# A nanobody against a CopG family regulator

The target is a bacterial CopG family transcriptional regulator.

Target sequence: MEKRIGVVGIIVENRLENAPKVNAILSHHASMILGRMGIPDRERDLGLIALVIEGTTDEIGALTGKLGALPGVTVKTALAPPKGEKKK

Starting nanobody (numbered sequentially, like the target): QVQLQESGGGLVQAGGSLRLSCAASGTTFRINDMGWYRQAPGKERELVASIASDGSTIYADSVKGRFTISRDNAKNTVYLQMNSLKPEDTAVYYCAVWASPPGRPYVERLYWGQGTQVTVSS

Folding the sequences together gives this model.
Amino acid sequence: MEKRIGVVGIIVENRLENAPKVNAILSHHASMILGRMGIPDRERDLGLIALVIEGTTDEIGALTGKLGALPGVTVKTALAPPKGEKKK
Amino acid sequence: QVQLQESGGGLVQAGGSLRLSCAASGTTFRINDMGWYRQAPGKERELVASIASDGSTIYADSVKGRFTISRDNAKNTVYLQMNSLKPEDTAVYYCAVWASPPGRPYVERLYWGQGTQVTVSS
Repeated sequence: MEKRIGVVGIIVENRLENAPKVNAILSHHASMILGRMGIPDRERDLGLIALVIEGTTDEIGALTGKLGALPGVTVKTALAPPKGEKKK
Repeated sequence: QVQLQESGGGLVQAGGSLRLSCAASGTTFRINDMGWYRQAPGKERELVASIASDGSTIYADSVKGRFTISRDNAKNTVYLQMNSLKPEDTAVYYCAVWASPPGRPYVERLYWGQGTQVTVSS
């Protein structure tokens, strides 16, 4: 299976409850995560996380699916074009 | 950059114990979460255990009660005590750390060790 590279944006509401759950999921999928950045927004009680990832679509889907199943966690993904597609 | 050196792997009979160590060195980076992952032939690399700088831990269900992760923050070293080893624990064990560059505490990269073989014979 071809590996894809991209970014995942994660918005975490109810940080006290959800941050440990999100961290556990990220730890289990660490082999596909090249880097991450996280910033709290205390006024809105939000956690903002950005990941740089590389994995197959199945691996990426497993990660984003687990995160999106948590109530109050929003996940969006952007992937670079697959290898062999038209370049500019 | 962060350099990681694992040690403590080897061959052990089922029911035995091993202790893995991994030291992070050569860096002004802040070492955050540290952990152990393993990969058996033909399988995906999986989390074994992780420990945060505050001591909180995560364990894979398959190792709970048998393995204990700990860390020495002064030495930037993480340990994995593996008791009651089973043949299914046979794998290459990798140390992994999340580390932040100086002045960027919220930005982290994941660094991997070279791996150490653990073989559990029946």

All structures here were modelled, so every effect on binding is a prediction and not a measurement.

## 1. Trp98Lys and Tyr106Ser

The starting nanobody served as the first template, and both changes fell in its CDR3. Trp98 lay against target Ile33, Gly35 and Arg36, while Tyr106 made a main-chain hydrogen bond with target Gly38.

The template was predicted to remain the better binder. The mutant could not be placed reliably. Lysine may have been a poor substitute for a broad ring, particularly beside positively charged Arg36, although the two changes could not be separated.

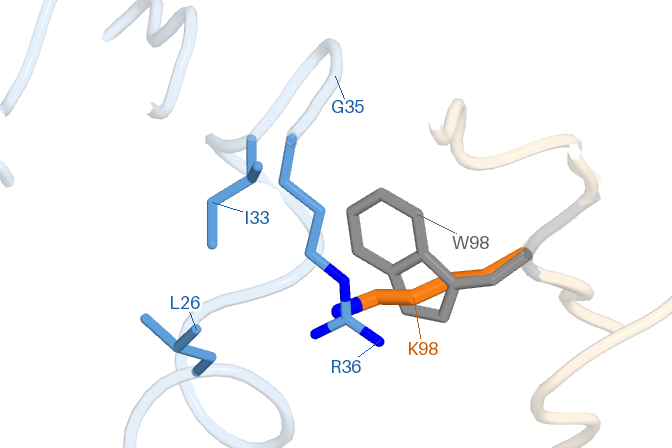
Trp98Lys overlaid on the template's pose near Leu26, Ile33, Gly35 and Arg36, with the old side chain gray, the new one orange and target residues blue. Throughout, dashed lines are the polar contacts of just the one model drawn; the text goes by what most predictions agree on, which may be fewer bonds.

## 2. Leu110His

Leu110, also in CDR3, rested on Ala30 in a target helix. With histidine in its place, predicted binding was about the same, and the template was kept.

His110 still covered Ala30 and added a hydrogen bond to its backbone. That bond may only have repaid the cost of taking a polar ring out of water.

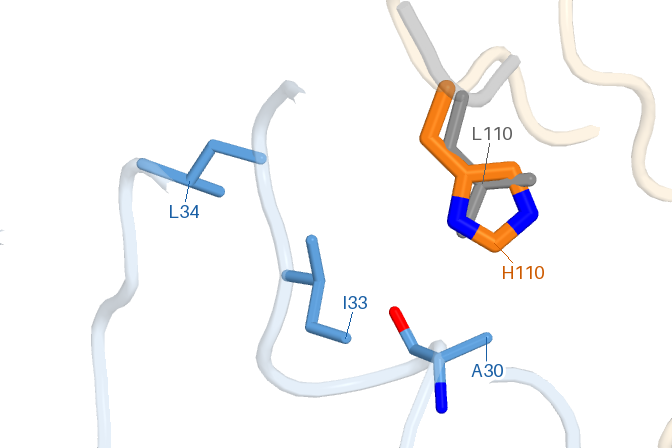
Leu110His with target Ala30, Ile33 and Leu34.

## 3. Asp33Tyr, Tyr106His and Arg109Lys

Asp33 in CDR1 formed a salt bridge with target Arg36. In CDR3, Tyr106 bonded to the backbone of target Gly38, and Arg109 grazed target Leu34 and Gly35.

In this mutant, predicted recognition of the target was poorer, and no dependable pose emerged. Tyrosine at 33 removed a charge and added bulk, but any of the three changes could have contributed.

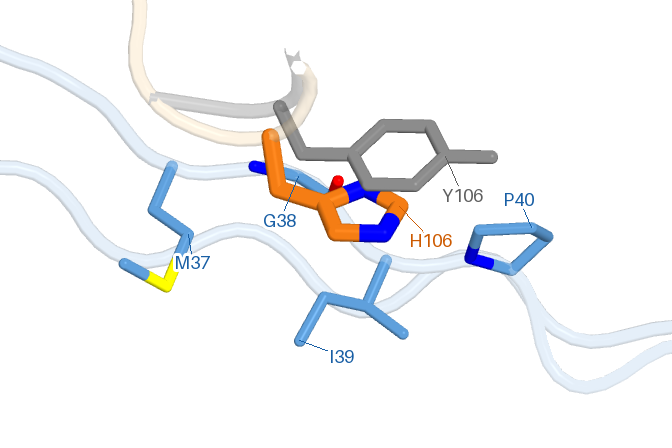
Tyr106His beside target Met37, Gly38, Ile39 and Pro40.

## 4. Asp33Ser and Trp98Gln

Both original residues met target Arg36, Asp33 through its charge and Trp98 through a ring that also covered target Ile33 and Gly35.

The mutant was expected to bind less avidly than the template, and its position on the target was uncertain. Two smaller, neutral, polar side chains probably left this patch poorly covered.

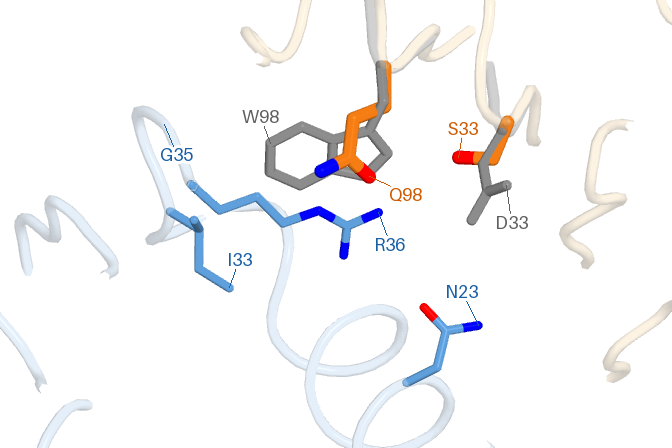
Trp98Gln and Asp33Ser overlaid on the template's pose near target Asn23, Ile33, Gly35 and Arg36.

## 5. Trp98Tyr and Tyr106Ile

Here a smaller aromatic replaced the tryptophan over target Ile33, Gly35 and Arg36, and a branched aliphatic replaced the tyrosine paired with target Gly38.

Computed binding after these changes was reduced, again without a trustworthy pose. An aromatic ring alone may not suffice at 98, though Ile106 could equally have been responsible.

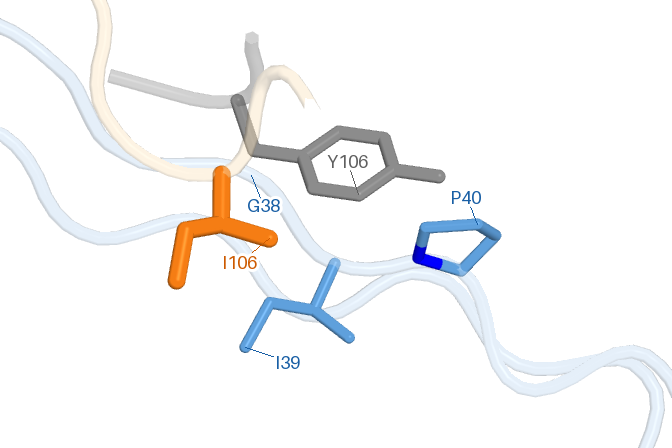
Tyr106Ile beside target Gly38, Ile39 and Pro40.

## 6. Ile58Leu, Tyr106Glu and Glu108Val

Ile58 in CDR2 sat on target Ala24, and Tyr106 paired with target Gly38. Glu108 in CDR3 held target Arg36 by a main-chain hydrogen bond, packing and a salt bridge.

These changes yielded a nanobody predicted to grip less firmly than the template. No convincing complex was obtained. Valine cannot pair with arginine's charge, which offered one plausible but unisolated cause.

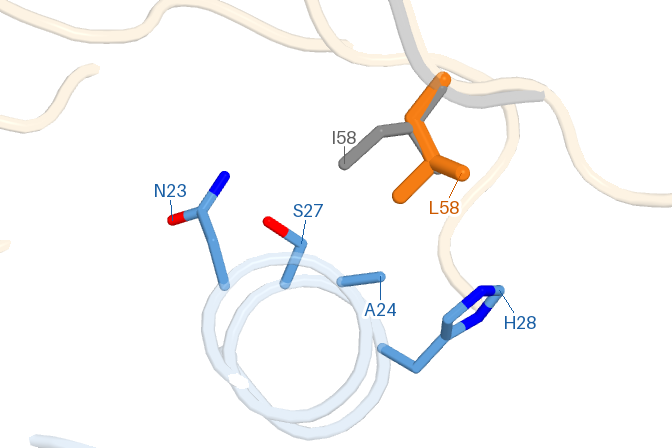
Ile58Leu overlaid on the template's pose near target Asn23, Ala24, Ser27 and His28.

## 7. Asp33Gly, Arg104Ala and Tyr106Arg

Asp33 supplied its salt bridge to target Arg36, Arg104 in CDR3 had no persistent target contact, and Tyr106 bonded to target Gly38.

The mutant was predicted to outperform the template and took its place. Neither Gly33 nor Ala104 touched the target consistently, while Arg106 kept the main-chain bond and lay against target Ile39. That packing may have helped, but credit belonged to the set. The Asp33 salt bridge was evidently dispensable in this combination.

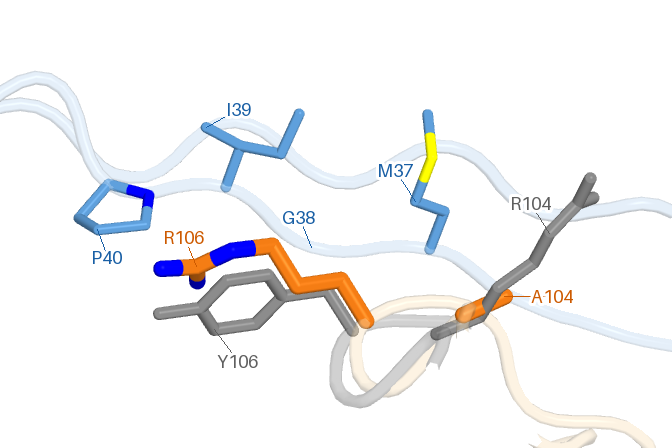
Tyr106Arg and Arg104Ala with target Met37, Gly38, Ile39 and Pro40.

## 8. Ser50Asp and Leu110Ile

Ser50 in CDR2 only brushed target Ser27. Leu110 rested on target Ala30 and, in this template, made a main-chain hydrogen bond with target Leu34.

With both changes in place, predicted binding was stronger, and the mutant became the template. Asp50 lay against Ser27 and hydrogen-bonded to it, while Ile110 packed against both Ala30 and Leu34. A carboxylate is a good partner for a serine hydroxyl, and isoleucine suits a nonpolar patch, so either or both may have helped.

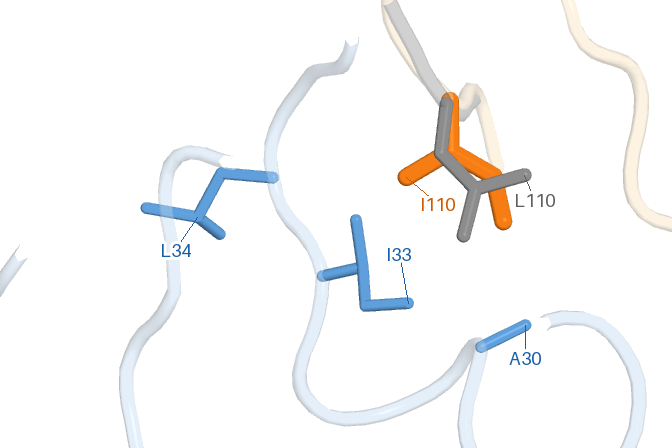
Leu110Ile with target Ala30, Ile33 and Leu34.

## 9. Arg106Asp, Glu108Gly and Ile110Tyr

These CDR3 residues ran along the target's strand, with Arg106 at Gly38, Glu108 at Arg36, and Ile110 at Leu34 and the nearby helical Ala30.

Predicted recognition was far poorer, and the mutant found no reliable pose. Glycine removed the salt bridge and probably loosened the loop, while tyrosine may have crowded the site at 110. The charge reversal at 106 further confounded the result.

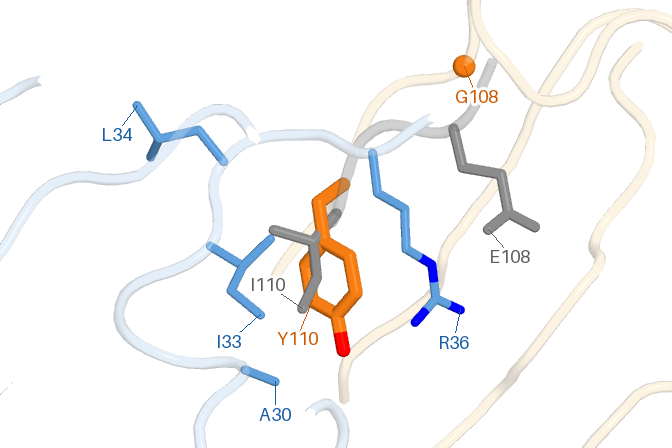
Ile110Tyr and Glu108Gly overlaid on the template's pose near target Ala30, Ile33, Leu34 and Arg36.

## 10. Glu108Gln

Glu108 engaged target Arg36 through both its backbone and its charge. The glutamine mutant was expected to bind about as avidly as the template, which was retained.

Gln108 preserved the main-chain bond and replaced the salt bridge with a side-chain hydrogen bond. Reach and hydrogen bonding therefore seemed to matter more here than formal charge.

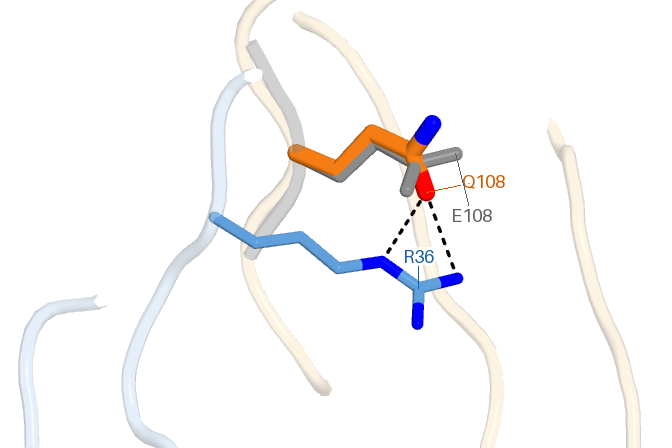
Glu108Gln with target Arg36.

## 11. Arg106Lys, Val107Ile and Ile110Phe

Arg106 paired with target Gly38, its CDR3 neighbour Val107 lay on target Met37, and Ile110 covered target Ala30 and Leu34.

Computed binding after these changes was sharply reduced, with no credible placement. The first two changes were chemically conservative, so suspicion fell on the large phenylalanine ring, although it was not tested alone.

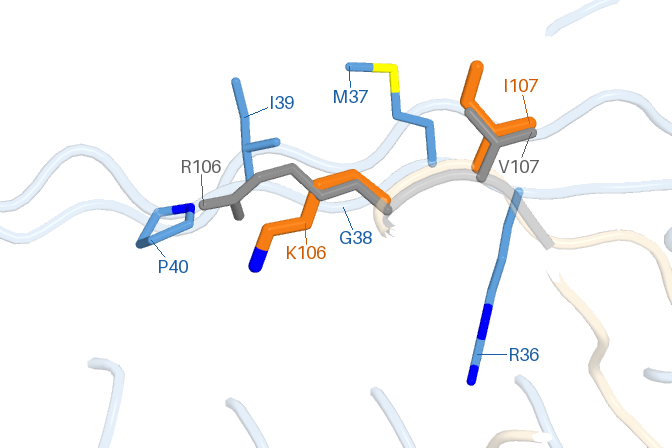
Arg106Lys and Val107Ile with target Arg36, Met37, Gly38, Ile39 and Pro40.

## 12. Gly33Thr

Gly33 in CDR1 made no lasting contact with the target. Threonine yielded a nanobody predicted to grip more firmly, and it was carried forward as the template.

Thr33 only grazed target Arg36, so contacts hardly explained the gain. A branched residue may have steadied a backbone that glycine left flexible.

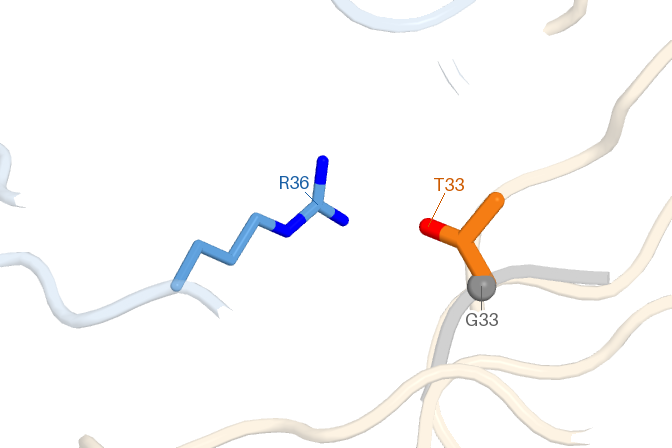
Gly33Thr with target Arg36.

## 13. Ile58Tyr

Ile58 packed against Ala24 on the target helix. Against the tyrosine mutant, the template was predicted to be much the better binder.

Tyr58 instead lay against target His28 and hydrogen-bonded to it. In the nanobody framework, Trp112 gained contact with target Ala30, Arg45 left target Ser31, and Glu44 was no longer near the like-charged target Glu59. The larger ring may have shifted the nanobody on the helix, at a cost that the new bond did not repay.

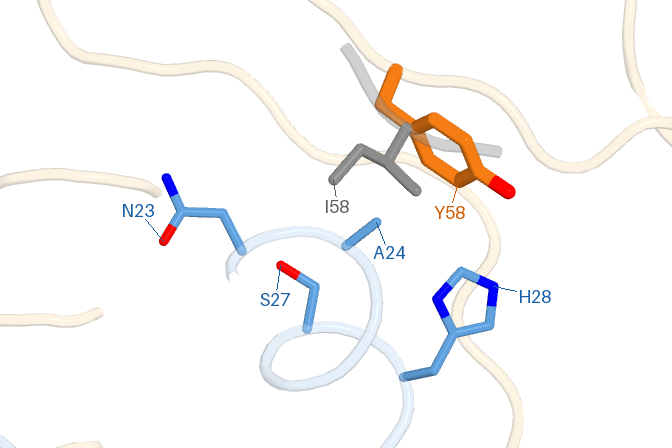
Ile58Tyr with target Asn23, Ala24, Ser27 and His28.

## 14. Thr33Ser, Trp98Leu and Val107Thr

Thr33 lightly touched target Arg36, Trp98 spanned target Ile33, Gly35 and Arg36, and Val107 rested on target Met37.

With these changes in place, predicted binding was much weaker, and the pose was unresolved. Leucine offered less surface than tryptophan, and threonine put a hydroxyl beside a nonpolar methionine. Either could have hurt, as could the loss of branching at 33.

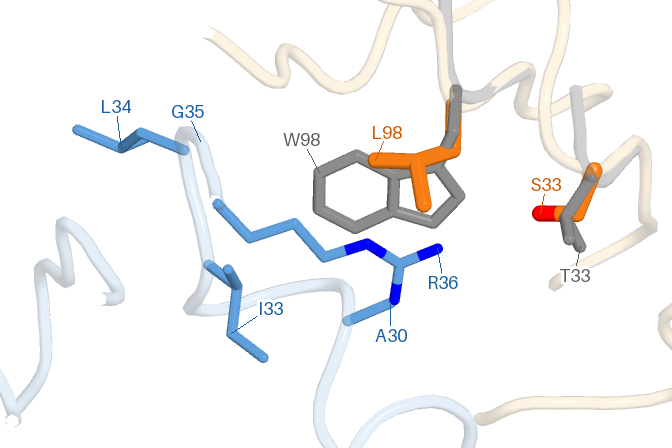
Trp98Leu and Thr33Ser overlaid on the template's pose near target Ala30, Ile33, Leu34, Gly35 and Arg36.

## 15. Arg109Leu

Arg109 made only glancing contact with target Leu34 and Gly35. In the leucine mutant, predicted recognition was intact but no better, so the template stayed.

Leu109 skimmed the same residues. This side chain apparently contributed little, whether charged or nonpolar.

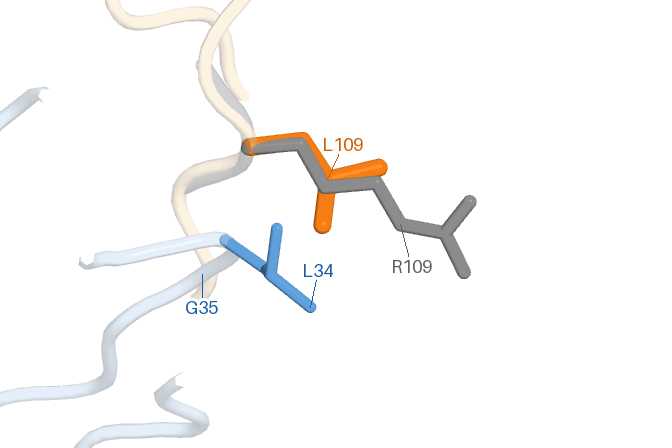
Arg109Leu with target Leu34 and Gly35.

## 16. Ile58Thr and Ile110Val

Ile58 sat on target Ala24, while Ile110 now both packed against target Leu34 and bonded to its backbone. The mutant was expected to bind less avidly than the template.

Thr58 merely brushed target Ala24, Ser27 and His28. Val110 still touched Leu34 but lost the main-chain bond. Nanobody Trp98 gained contact with target Ala30, and Arg45 lost target Ser31. Shortening both side chains probably loosened the fit.

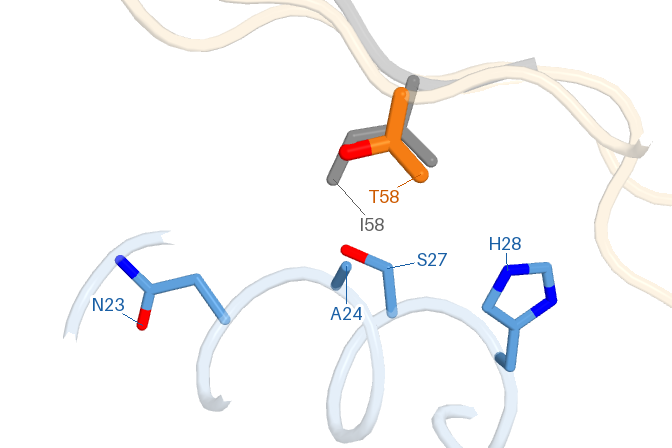
Ile58Thr with target Asn23, Ala24, Ser27 and His28.

## 17. Thr33Ser and Glu108Val

Both positions faced target Arg36, which Thr33 grazed and Glu108 held by packing, a main-chain bond and a salt bridge.

Computed binding after these changes was greatly reduced, and no pose was dependable. Unlike glutamine, valine has neither the length nor the polar tip to engage the arginine's charged end. That was a likely cause, though Ser33 may have shared the blame.

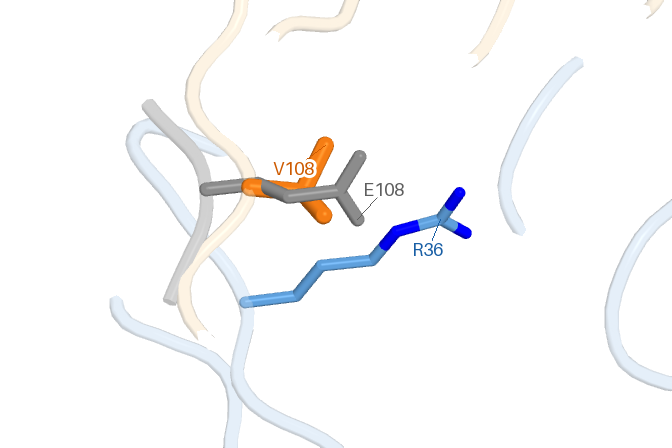
Glu108Val with target Arg36.

## 18. Val107Ile and Arg109Tyr

Val107 lay on target Met37, and Arg109 skimmed target Leu34 and Gly35. The changes yielded a nanobody predicted to grip about as firmly as the template, which was kept.

Ile107 still packed on Met37, and Tyr109 just reached Leu34. Nanobody Ile110 gained contact with target Ala30 but lost its main-chain bond to Leu34. The tolerance of Ile107 here suggested that mutant 11 had suffered from its other changes.

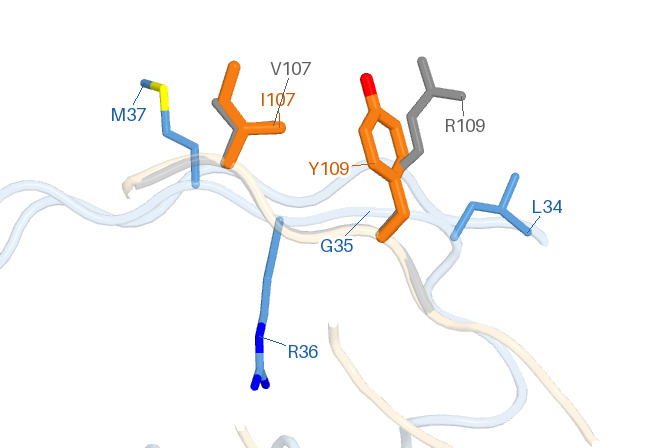
Val107Ile and Arg109Tyr with target Leu34, Gly35, Arg36 and Met37.

## 19. Arg106Tyr and Ile110Phe

Arg106 and Ile110 made main-chain bonds with target Gly38 and Leu34 respectively, and Ile110 also packed on Leu34.

The template was predicted to be by far the better binder, and the mutant could not be positioned with confidence. Tyr106 had paired with Gly38 in the starting design, so Phe110 was again the stronger suspect, although the reversion may also have been costly.

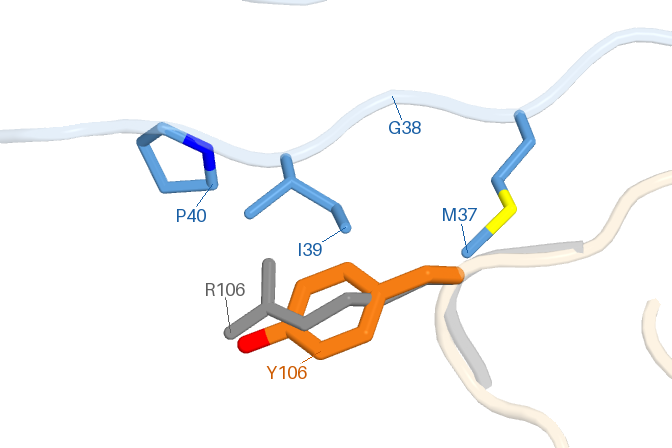
Arg106Tyr beside target Met37, Gly38, Ile39 and Pro40.

## The best design and what the target favors

Mutant 12 was the best overall, carrying Asp33Thr, Ser50Asp, Arg104Ala, Tyr106Arg and Leu110Ile relative to the start. It was predicted to bind far better than the starting nanobody, with moderate confidence in the modelled interface.

Final sequence: QVQLQESGGGLVQAGGSLRLSCAASGTTFRINTMGWYRQAPGKERELVADIASDGSTIYADSVKGRFTISRDNAKNTVYLQMNSLKPEDTAVYYCAVWASPPGAPRVERIYWGQGTQVTVSS

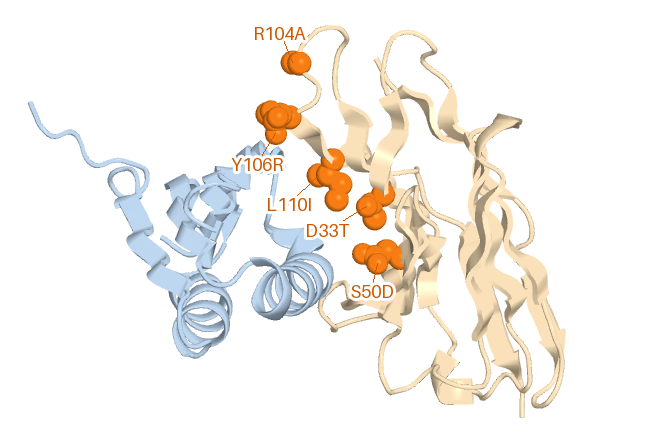
The final complex, with the target pale blue, the nanobody pale orange and side chains that differ from the start as orange spheres.

The predictions favored a CDR3 that paired with the target's strand, through main-chain bonds from nanobody 106, 108 and 110 to target Gly38, Arg36 and Leu34. Its preferred side chains were tryptophan at 98, valine or isoleucine at 107 against target Met37, glutamate or glutamine at 108 for target Arg36, and isoleucine at 110. Arginine at 106 was favored as part of a group, while 109 was permissive. In CDR1, threonine at 33 beat glycine.

On the target helix, the models favored nanobody Ile58 against Ala24 and Asp50 bonded to Ser27, the latter introduced together with Ile110. The framework residues Tyr37, Arg45, Leu47 and Trp112 covered target Ser27, His28, Ala30 and Ser31, but were never varied.

The predictions argued most directly against tyrosine at 58. They also disfavored replacing Trp98, putting valine or glycine at 108, and putting phenylalanine or tyrosine at 110, although those changes were only seen in combination with others.